# Changing a nanobody against a bacterial PqqD family protein

The target was a bacterial protein of the PqqD family, and its sequence may represent just one domain. The site combined two helical stretches with a preceding loop, part of a strand and the C-terminal tail. The binder was a nanobody of 113 residues.

Target sequence: MNNQRSVMLGRRGFVLTVAGTFCGVLFSGGRSLYAEIPKIRGIVRDLERDLIEKSRPMRDPSFLCRTAGDKTGLFRKTAGGEQPICRMNRMGRFIWETCNGKNTPREISRLIEQKCAVSHAKAYEDSLPFLVELKNAGAIRI

Starting nanobody: DVQLVESGGGLVQPGGSLRLSCAASESIFSGATMAWYRQGPGEQRELVAVIVSERNSAYADSVKGRFTISRDNAKNMVYLLMSNLRPEDTAVYYCNRYRSRPWGQGTQVTVSS

Computed backbone of the complex, before any changes:
């Protein structure tokens, strides 16, 4: 057997992965506990992407990013401590740090292009789903 | 720790109306996509309506034209106005972030003559 066998990361349910050519976001994933409606899911995805594309995302101050070795996680501050939200790689952290209320997703993608060996177009396509997930977690405001 | 609180359910005649409310403790919901779900007796929980922003929402075909989802970001409230209710709308209704858990207690809606 070779090293290509997939190993599930994390025991907190699932891992979010964004893209292979820039850093991915590792996320927890599982089947929804409700009946899927594919038509509505597509409509919502398009509405969310459109809303994000026109925004200048800003980190919510109740969230923080921590790196330990090669693992980076996003956490929500609570009265009882820190609630883990998702795992990220270095580029996910870069996107998080550029969510300062001053950059559109297209501008964030230009900054990624300057830092990584990835085209602006690819950076844009990969960053949008991650930004939508951050919005839906409450981690950014738009 | 404060959870989402659904309210406004009850017993109503067919053709009647109810407004469900969902209260949240934090303004964190003001940016999140929110949804109403329901679970009827012996049925799988299903999506009813989704609200992406104050202007943008989507509905299951079974409720389109009868139900209206809305939000008040200043009060961290989400609403479901249900009109022209039918017996098949009988369910426990749940509010949450879209595609998120855990679930709250829900609010029971019973449509019966």
């Amino acid at each position: 057997m070779n090293n290509q066998r997939s190993v599930m990361l994390g025991r907190r349910g699932f891992v979010l992965t964004v893209a292979g050519t820039f850093c991915g976001v590792l996320f927890s994933g599982g089947r929804s506990l409700y009946a899927e409606i594919p038509k509505i899911r597509g409509i919502v995805r398009d509405l969310e992407r459109d809303l994000i594309e026109k925004s200048r995302p800003m980190r919510d101050p109740s969230f923080l990013c921590r790196t330990a070795g090669d693992k980076t996680g996003l956490f929500r501050k609570t009265a009882g401590g820190e609630q883990p939200i998702c795992r990220m790689n270095r580029m996910g952290r870069f996107i998080w740090e550029t969510c300062n209320g001053k950059n559109t997703p297209r501008e964030i993608s230009r900054l990624i292009e300057q830092k990584c060996a990835v085209s602006h177009a690819k950076a844009y396509e990969d960053s949008l789903p991650f930004l939508v997930e951050l919005k839906n977690a409450g981690a950014i405001r738009i | 720790d404060v959870q989402l609180v659904e309210s406004g359910g009850g017993l109503v005649q067919p053709g009647g109306s109810l407004r469900l409310s969902c209260a949240a403790s934090e303004s964190i919901f003001s940016g999140a996509t929110m949804a109403w779900y329901r679970q009827g007796p012996g049925e799988q929980r299903e999506l009813v309506a989704v609200i992406v922003s104050e202007r943008n929402s989507a509905y299951a075909d079974s409720v389109k034209g009868r139900f209206t989802i809305s939000r008040d970001n200043a009060k961290n409230m989400v609403y479901l106005l249900m009109s022209n209710l039918r017996p098949e709308d009988t369910a426990v209704y749940y509010c949450n972030r879209y595609r998120s858990r855990p679930w709250g207690q829900g609010t029971q809606v019973t449509v019966s003559s």

Residues are numbered sequentially along each chain, without an antibody numbering scheme. Every structure and every effect on binding was predicted by computer, and none was measured. Each round modified the best design so far and was compared with it.

## Round 1: Thr33 to Ala

Changing Thr33 to Ala in CDR1 was expected to hurt binding greatly, and it was dropped. The threonine had hydrogen-bonded to the target's Glu48, Lys135 and Asn136, linking both helical stretches. Alanine has no hydroxyl, and the variant could not be placed reliably, suggesting that this small polar side chain anchored the binder.

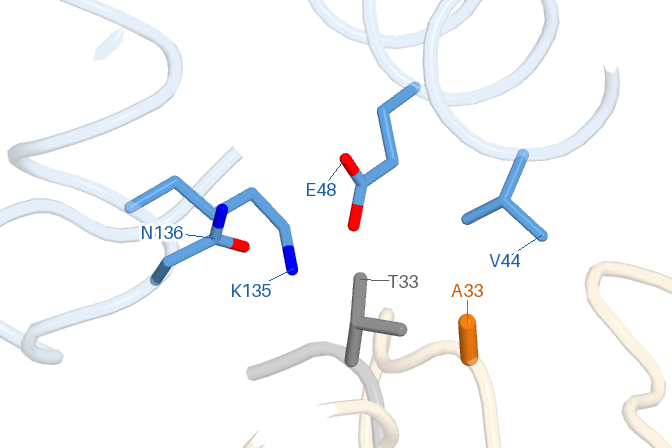
Thr33 to Ala beside target Glu48, Lys135 and Asn136, with the old side chain gray, the new one orange and the target's residues blue. In every panel, a dashed line is a polar contact in that particular model; the description keeps to bonds found in a majority of the models.

## Round 2: Asn56 to Arg

Asn56 to Arg in CDR2 was expected to help, and it was carried forward. Asparagine had rested against the target's Leu47. Arginine kept that contact, reached Leu51 and formed a salt bridge with Asp50. Its long stem and charged tip probably suited these leucines and their acidic neighbor well enough to offset the target's nearby Lys54.

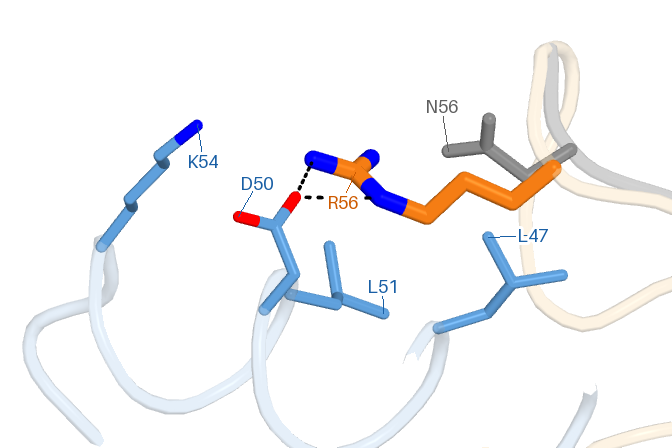
Asn56 to Arg with target Leu47, Asp50, Leu51 and Lys54.

## Round 3: Glu26 to Met

No real difference was expected from Glu26 to Met in CDR1, so glutamate stayed. Its salt bridge with the target's Arg141 disappeared, and methionine found no lasting partner. Either the bridge was worth little, or new packing of binder Ala32 against target Asn136 compensated.

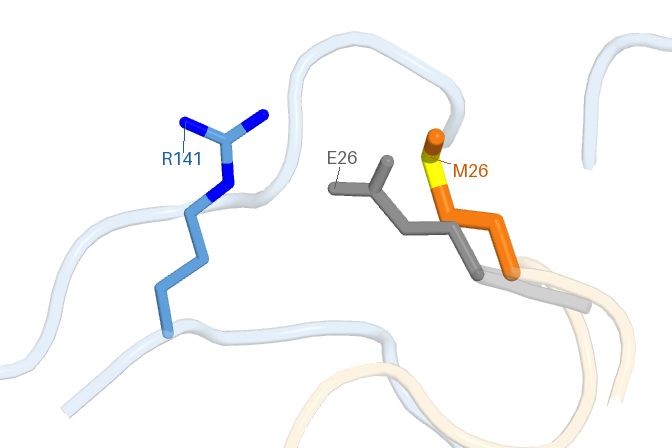
Glu26 to Met near target Arg141.

## Round 4: Ala32 to Leu

Ala32 to Leu, also in CDR1, was expected to be neutral and was not kept. Alanine had grazed the target's Lys135 and Asn136, and leucine merely added a brush with Gly138. Neighboring binder residues gained contacts, including a salt bridge from Glu26 to target Arg76, without an overall benefit.

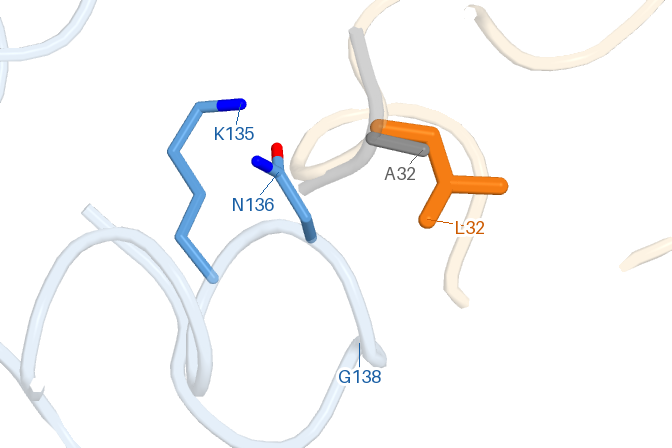
Ala32 to Leu with target Lys135, Asn136 and Gly138.

## Round 5: Ser30 to Tyr, Thr33 to Met and Val52 to Ile

Together, Ser30 to Tyr, Thr33 to Met and Val52 to Ile were expected to hurt severely, and all were discarded. Ser30 had hydrogen-bonded to the target's Arg141, while Val52 in CDR2 had packed against its Leu47, Glu48 and Leu51. No dependable binding arrangement emerged. Losing the Thr33 hydroxyl again was a plausible cause, but the changes could not be separated.

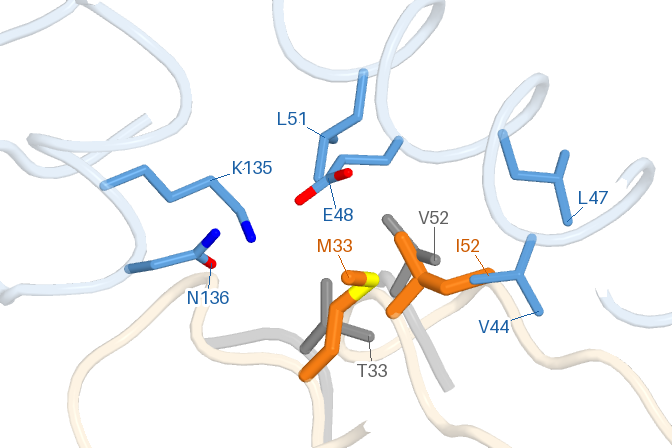
Thr33 to Met and Val52 to Ile among target Leu47, Glu48, Leu51, Lys135 and Asn136.

## Round 6: Ala58 to Leu

Ala58 to Leu in CDR2 was expected to hurt, so alanine remained. Leucine turned glancing contacts with the target's Ile40, Ile43 and Val44 into real packing. However, the binder's Ser53 and Arg56 both lost contact with target Leu51. The added bulk may have eased the rest of the loop off the helix.

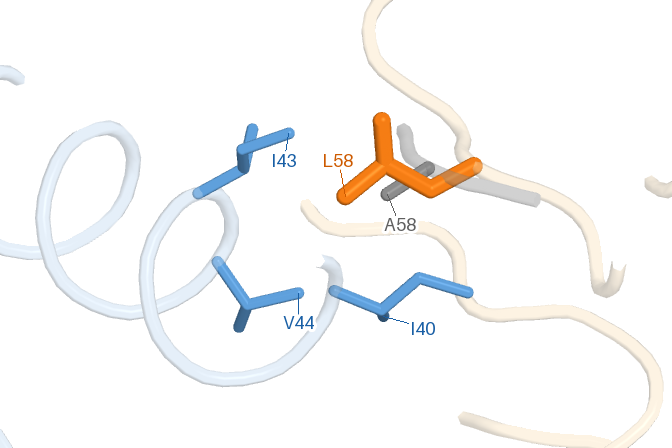
Ala58 to Leu facing target Ile40, Ile43 and Val44.

## Round 7: Arg56 to Gln, Ala58 to Trp and Arg97 to Asn

The combination of Arg56 to Gln, Ala58 to Trp and Arg97 to Asn was expected to hurt and was set aside. Glutamine lost the salt bridge to target Asp50, while tryptophan lay against target Ile43 and Leu47. In CDR3, Asn97 gave up arginine's hydrogen bond to the backbone of target Asn136 and its packing on Ala137. The binder also shifted, and no single change could be blamed.

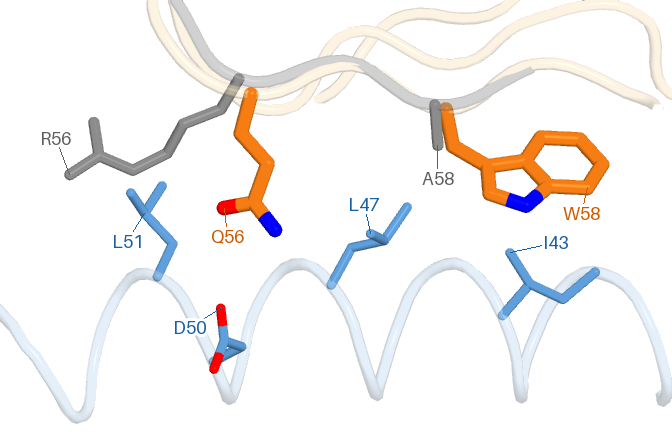
Arg56 to Gln and Ala58 to Trp with target Ile43, Leu47, Asp50 and Leu51, the old binder overlaid on the new pose.

## Round 8: Arg99 to Phe

Arg99 to Phe in CDR3 was expected to make little difference and was not adopted. It removed a positive charge close to the target's Arg41, but the ring only skimmed that residue. The repulsion had apparently cost little.

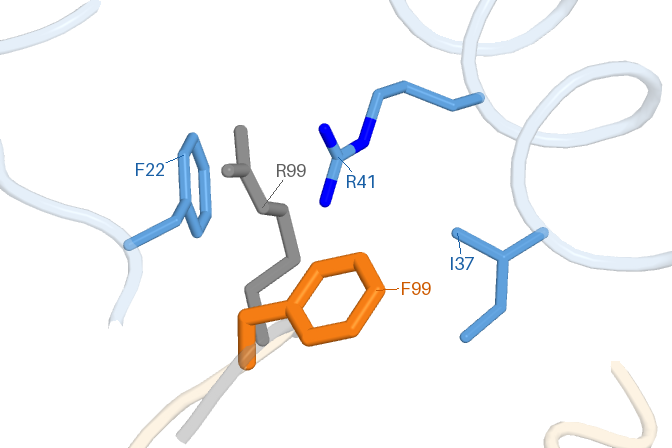
Arg99 to Phe near target Phe22, Ile37 and Arg41, the old binder overlaid on the new pose.

## Round 9: Arg56 to His

Replacing Arg56 with His was expected to hurt, and arginine was retained. Histidine, shorter and mostly uncharged, packed only on the target's Leu47, as the original asparagine had. The loss of target Asp50 and Leu51 supported the idea that reach and charge mattered here.

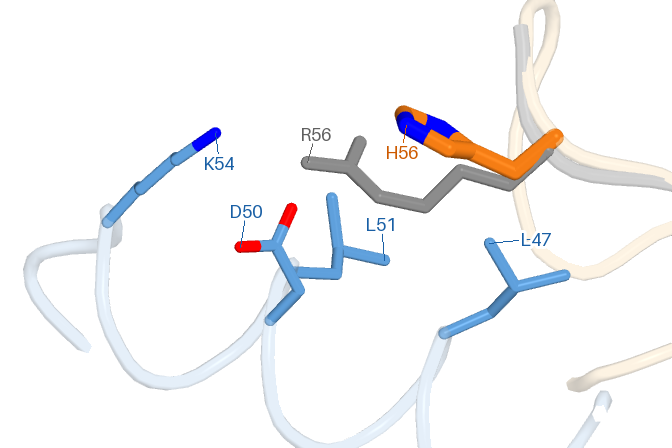
Arg56 to His with target Leu47, Asp50, Leu51 and Lys54.

## Round 10: Ser100 to Phe

Ser100 to Phe in CDR3 was expected to help and gave a new best design so far. Serine had no stable partner, and the ring made only faint contact with the target's Ser28, Gly30 and Ser32, too little to explain the gain. The effect may have been indirect: binder Glu26 paired with target Arg76, and binder Arg97 was no longer close to that like charge.

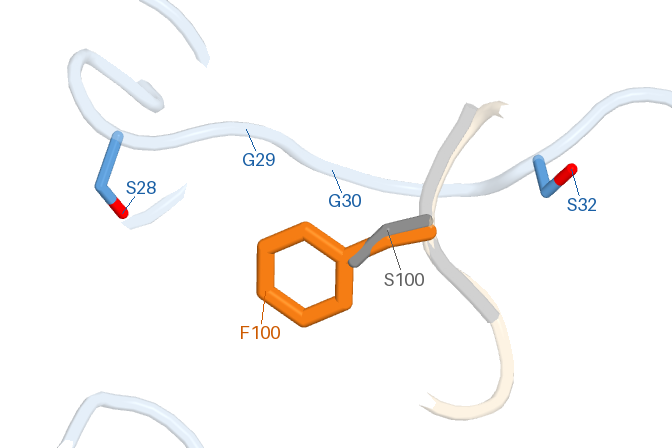
Ser100 to Phe near target Ser28, Gly29, Gly30 and Ser32.

## Round 11: Val52 to Leu

Lengthening Val52 to Leu was expected to hurt, so valine stayed. Leucine still packed on the target's Leu47 and Glu48 and gained a backbone hydrogen bond to Lys135, but lost Leu51. The binder shifted, breaking the bond from its Thr33 to target Glu48. One extra carbon seemed enough to disturb the fit.

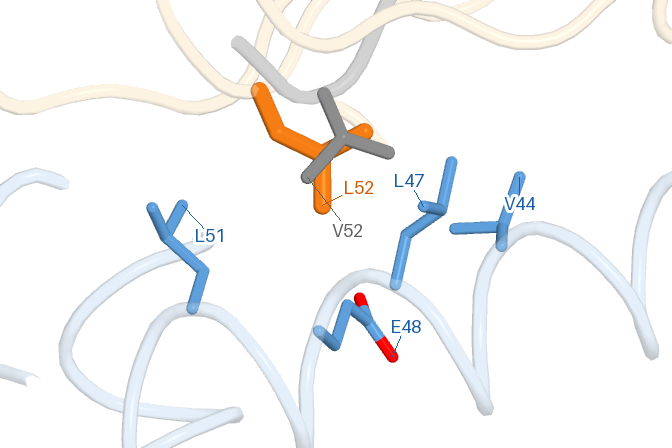
Val52 to Leu with target Val44, Leu47, Glu48 and Leu51.

## Round 12: Ser57 to Met

Ser57 to Met in CDR2 was expected to leave binding about the same and was passed over. Both side chains made only marginal contact with the target's Leu47, so the added hydrophobic length apparently found nothing to cover.

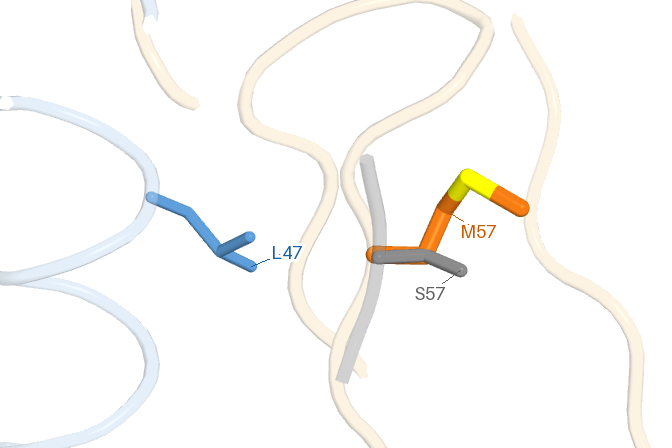
Ser57 to Met beside target Leu47.

## Round 13: Arg56 to Lys, Arg99 to Ser and Phe100 to Ser

Arg56 to Lys, Arg99 to Ser and Phe100 to Ser were jointly expected to hurt, and none was kept. Lysine preserved the contacts with target Leu47, Asp50 and Leu51. Ser99 lost a backbone hydrogen bond to target Ser32, while Ser100 gained one to target Tyr34. The binder moved, and its Glu26 parted from target Arg76. Undoing the change from round 10 may have contributed, though this was not isolated.

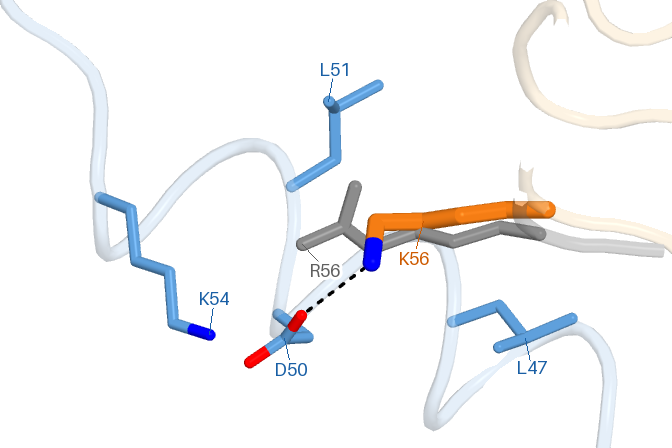
Arg56 to Lys with target Leu47, Asp50, Leu51 and Lys54.

## Round 14: Val52 to Met

Val52 to Met was expected to hurt a great deal and was rejected. The binder adopted a different pose, with methionine against the target's Lys39, Ile40 and Ile43 instead of Leu47, Glu48 and Leu51. Like leucine, it was probably too long for valine's place.

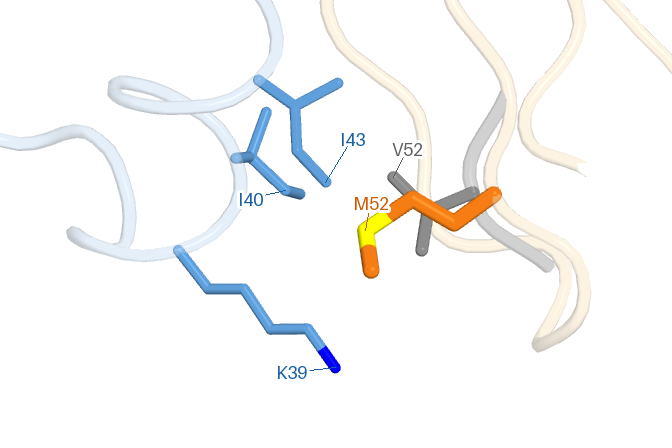
Val52 to Met with target Lys39, Ile40 and Ile43, the old binder overlaid on the new pose.

## Round 15: Tyr98 to Asn

Tyr98 to Asn in CDR3 was expected to hurt badly, and tyrosine was kept. Its ring had packed against the target's Val44, whereas the small polar asparagine held no contact. The binder slid, losing the Glu26 salt bridge and the packing of Arg56 on target Leu47. New contacts from binder Phe29 did not compensate, suggesting that the ring helped position the whole interface.

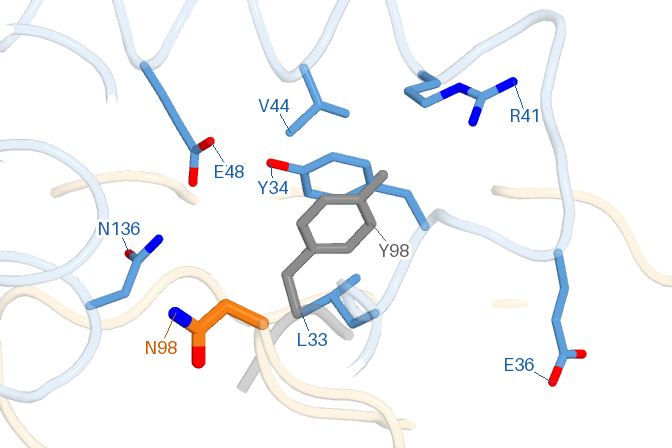
Tyr98 to Asn among target Tyr34, Arg41, Val44, Glu48 and Asn136.

## Round 16: Glu26 to Trp, Ser27 to Glu and Val52 to Tyr

Combining Glu26 to Trp, Ser27 to Glu and Val52 to Tyr was expected to hurt heavily, and the set was abandoned. Glu26 had paired with target Arg76, and Ser27 had brushed target Arg141. The variant yielded no trustworthy pose. Earlier substitutions at position 52 made the bulky tyrosine a likely, but unproven, cause.

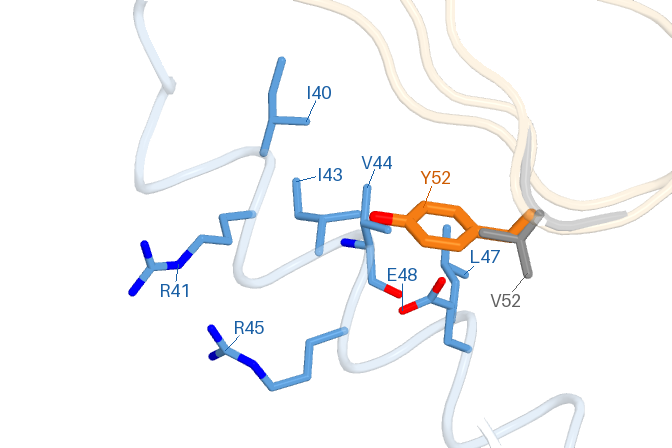
Val52 to Tyr near target Val44, Leu47 and Glu48, the variant overlaid on the earlier design's pose.

## Round 17: Gly31 to Gln, Arg55 to Gly and Tyr59 to Phe

Gly31 to Gln in CDR1, with Arg55 to Gly and Tyr59 to Phe in CDR2, was expected to help, and all three were kept. Gln31 retained glycine's backbone hydrogen bond to target Lys135, packed on Arg141 and hydrogen-bonded to the backbone of Ile142. Position 55 still had no firm partner, and position 59 still grazed target Ile40.

Binder Ser53 gained a hydrogen bond to target Lys135, while Thr33 kept only its bond to Glu48 and its backbone bond to Asn136. Glutamine's reach to the target's tail was a plausible source of the gain, but it was never tested alone.

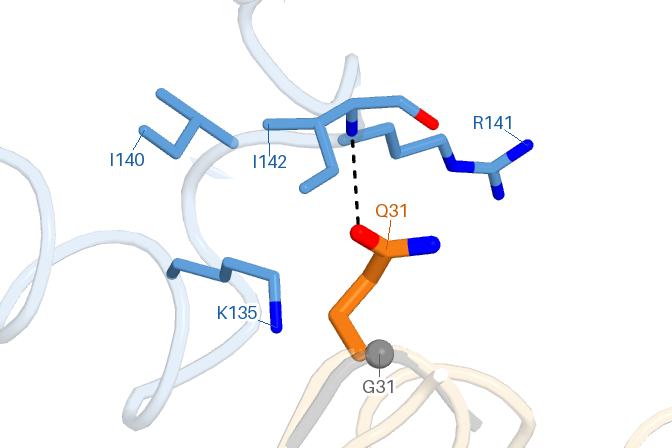
Gly31 to Gln with target Lys135, Ile140, Arg141 and Ile142.

## The resulting design

The best design overall carried Gly31 to Gln, Arg55 to Gly, Asn56 to Arg, Tyr59 to Phe and Ser100 to Phe. It was expected to bind far better than the starting nanobody, and its interface was predicted with confidence.

Final nanobody: DVQLVESGGGLVQPGGSLRLSCAASESIFSQATMAWYRQGPGEQRELVAVIVSEGRSAFADSVKGRFTISRDNAKNMVYLLMSNLRPEDTAVYYCNRYRFRPWGQGTQVTVSS

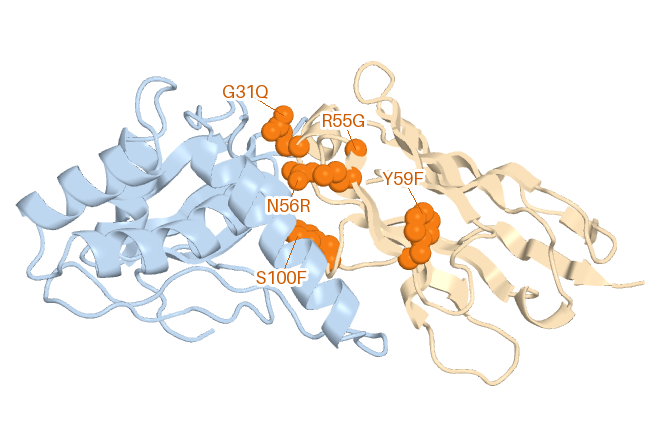
The whole final complex, with the target pale blue, the binder pale orange and the side chains that differ from the start as orange spheres.

## What this target wants from a binder

The predictions favored a close fit along the target helix from Ile40 to Leu51. That meant the small hydroxyl-bearing Thr33 at target Glu48, the compact Val52 against target Leu47 and Leu51, and the aromatic Tyr98 over target Val44. Position 56 was best served by a long, positive arginine reaching target Asp50.

At the edges, the predictions favored Phe100, which in the final model packed on target Asn136 and Ala137, and, less certainly, Gln31 reaching the target's tail. The binder's framework residues Tyr37, Arg45, Leu47 and Trp103 surrounded target Tyr34, but were never varied.

The changes to avoid were removing the hydroxyl at binder position 33 or the ring at 98, shortening and neutralizing 56, and enlarging 52 or 58. Hydrophobic replacements at binder positions 26, 32, 57 and 99 brought no predicted benefit.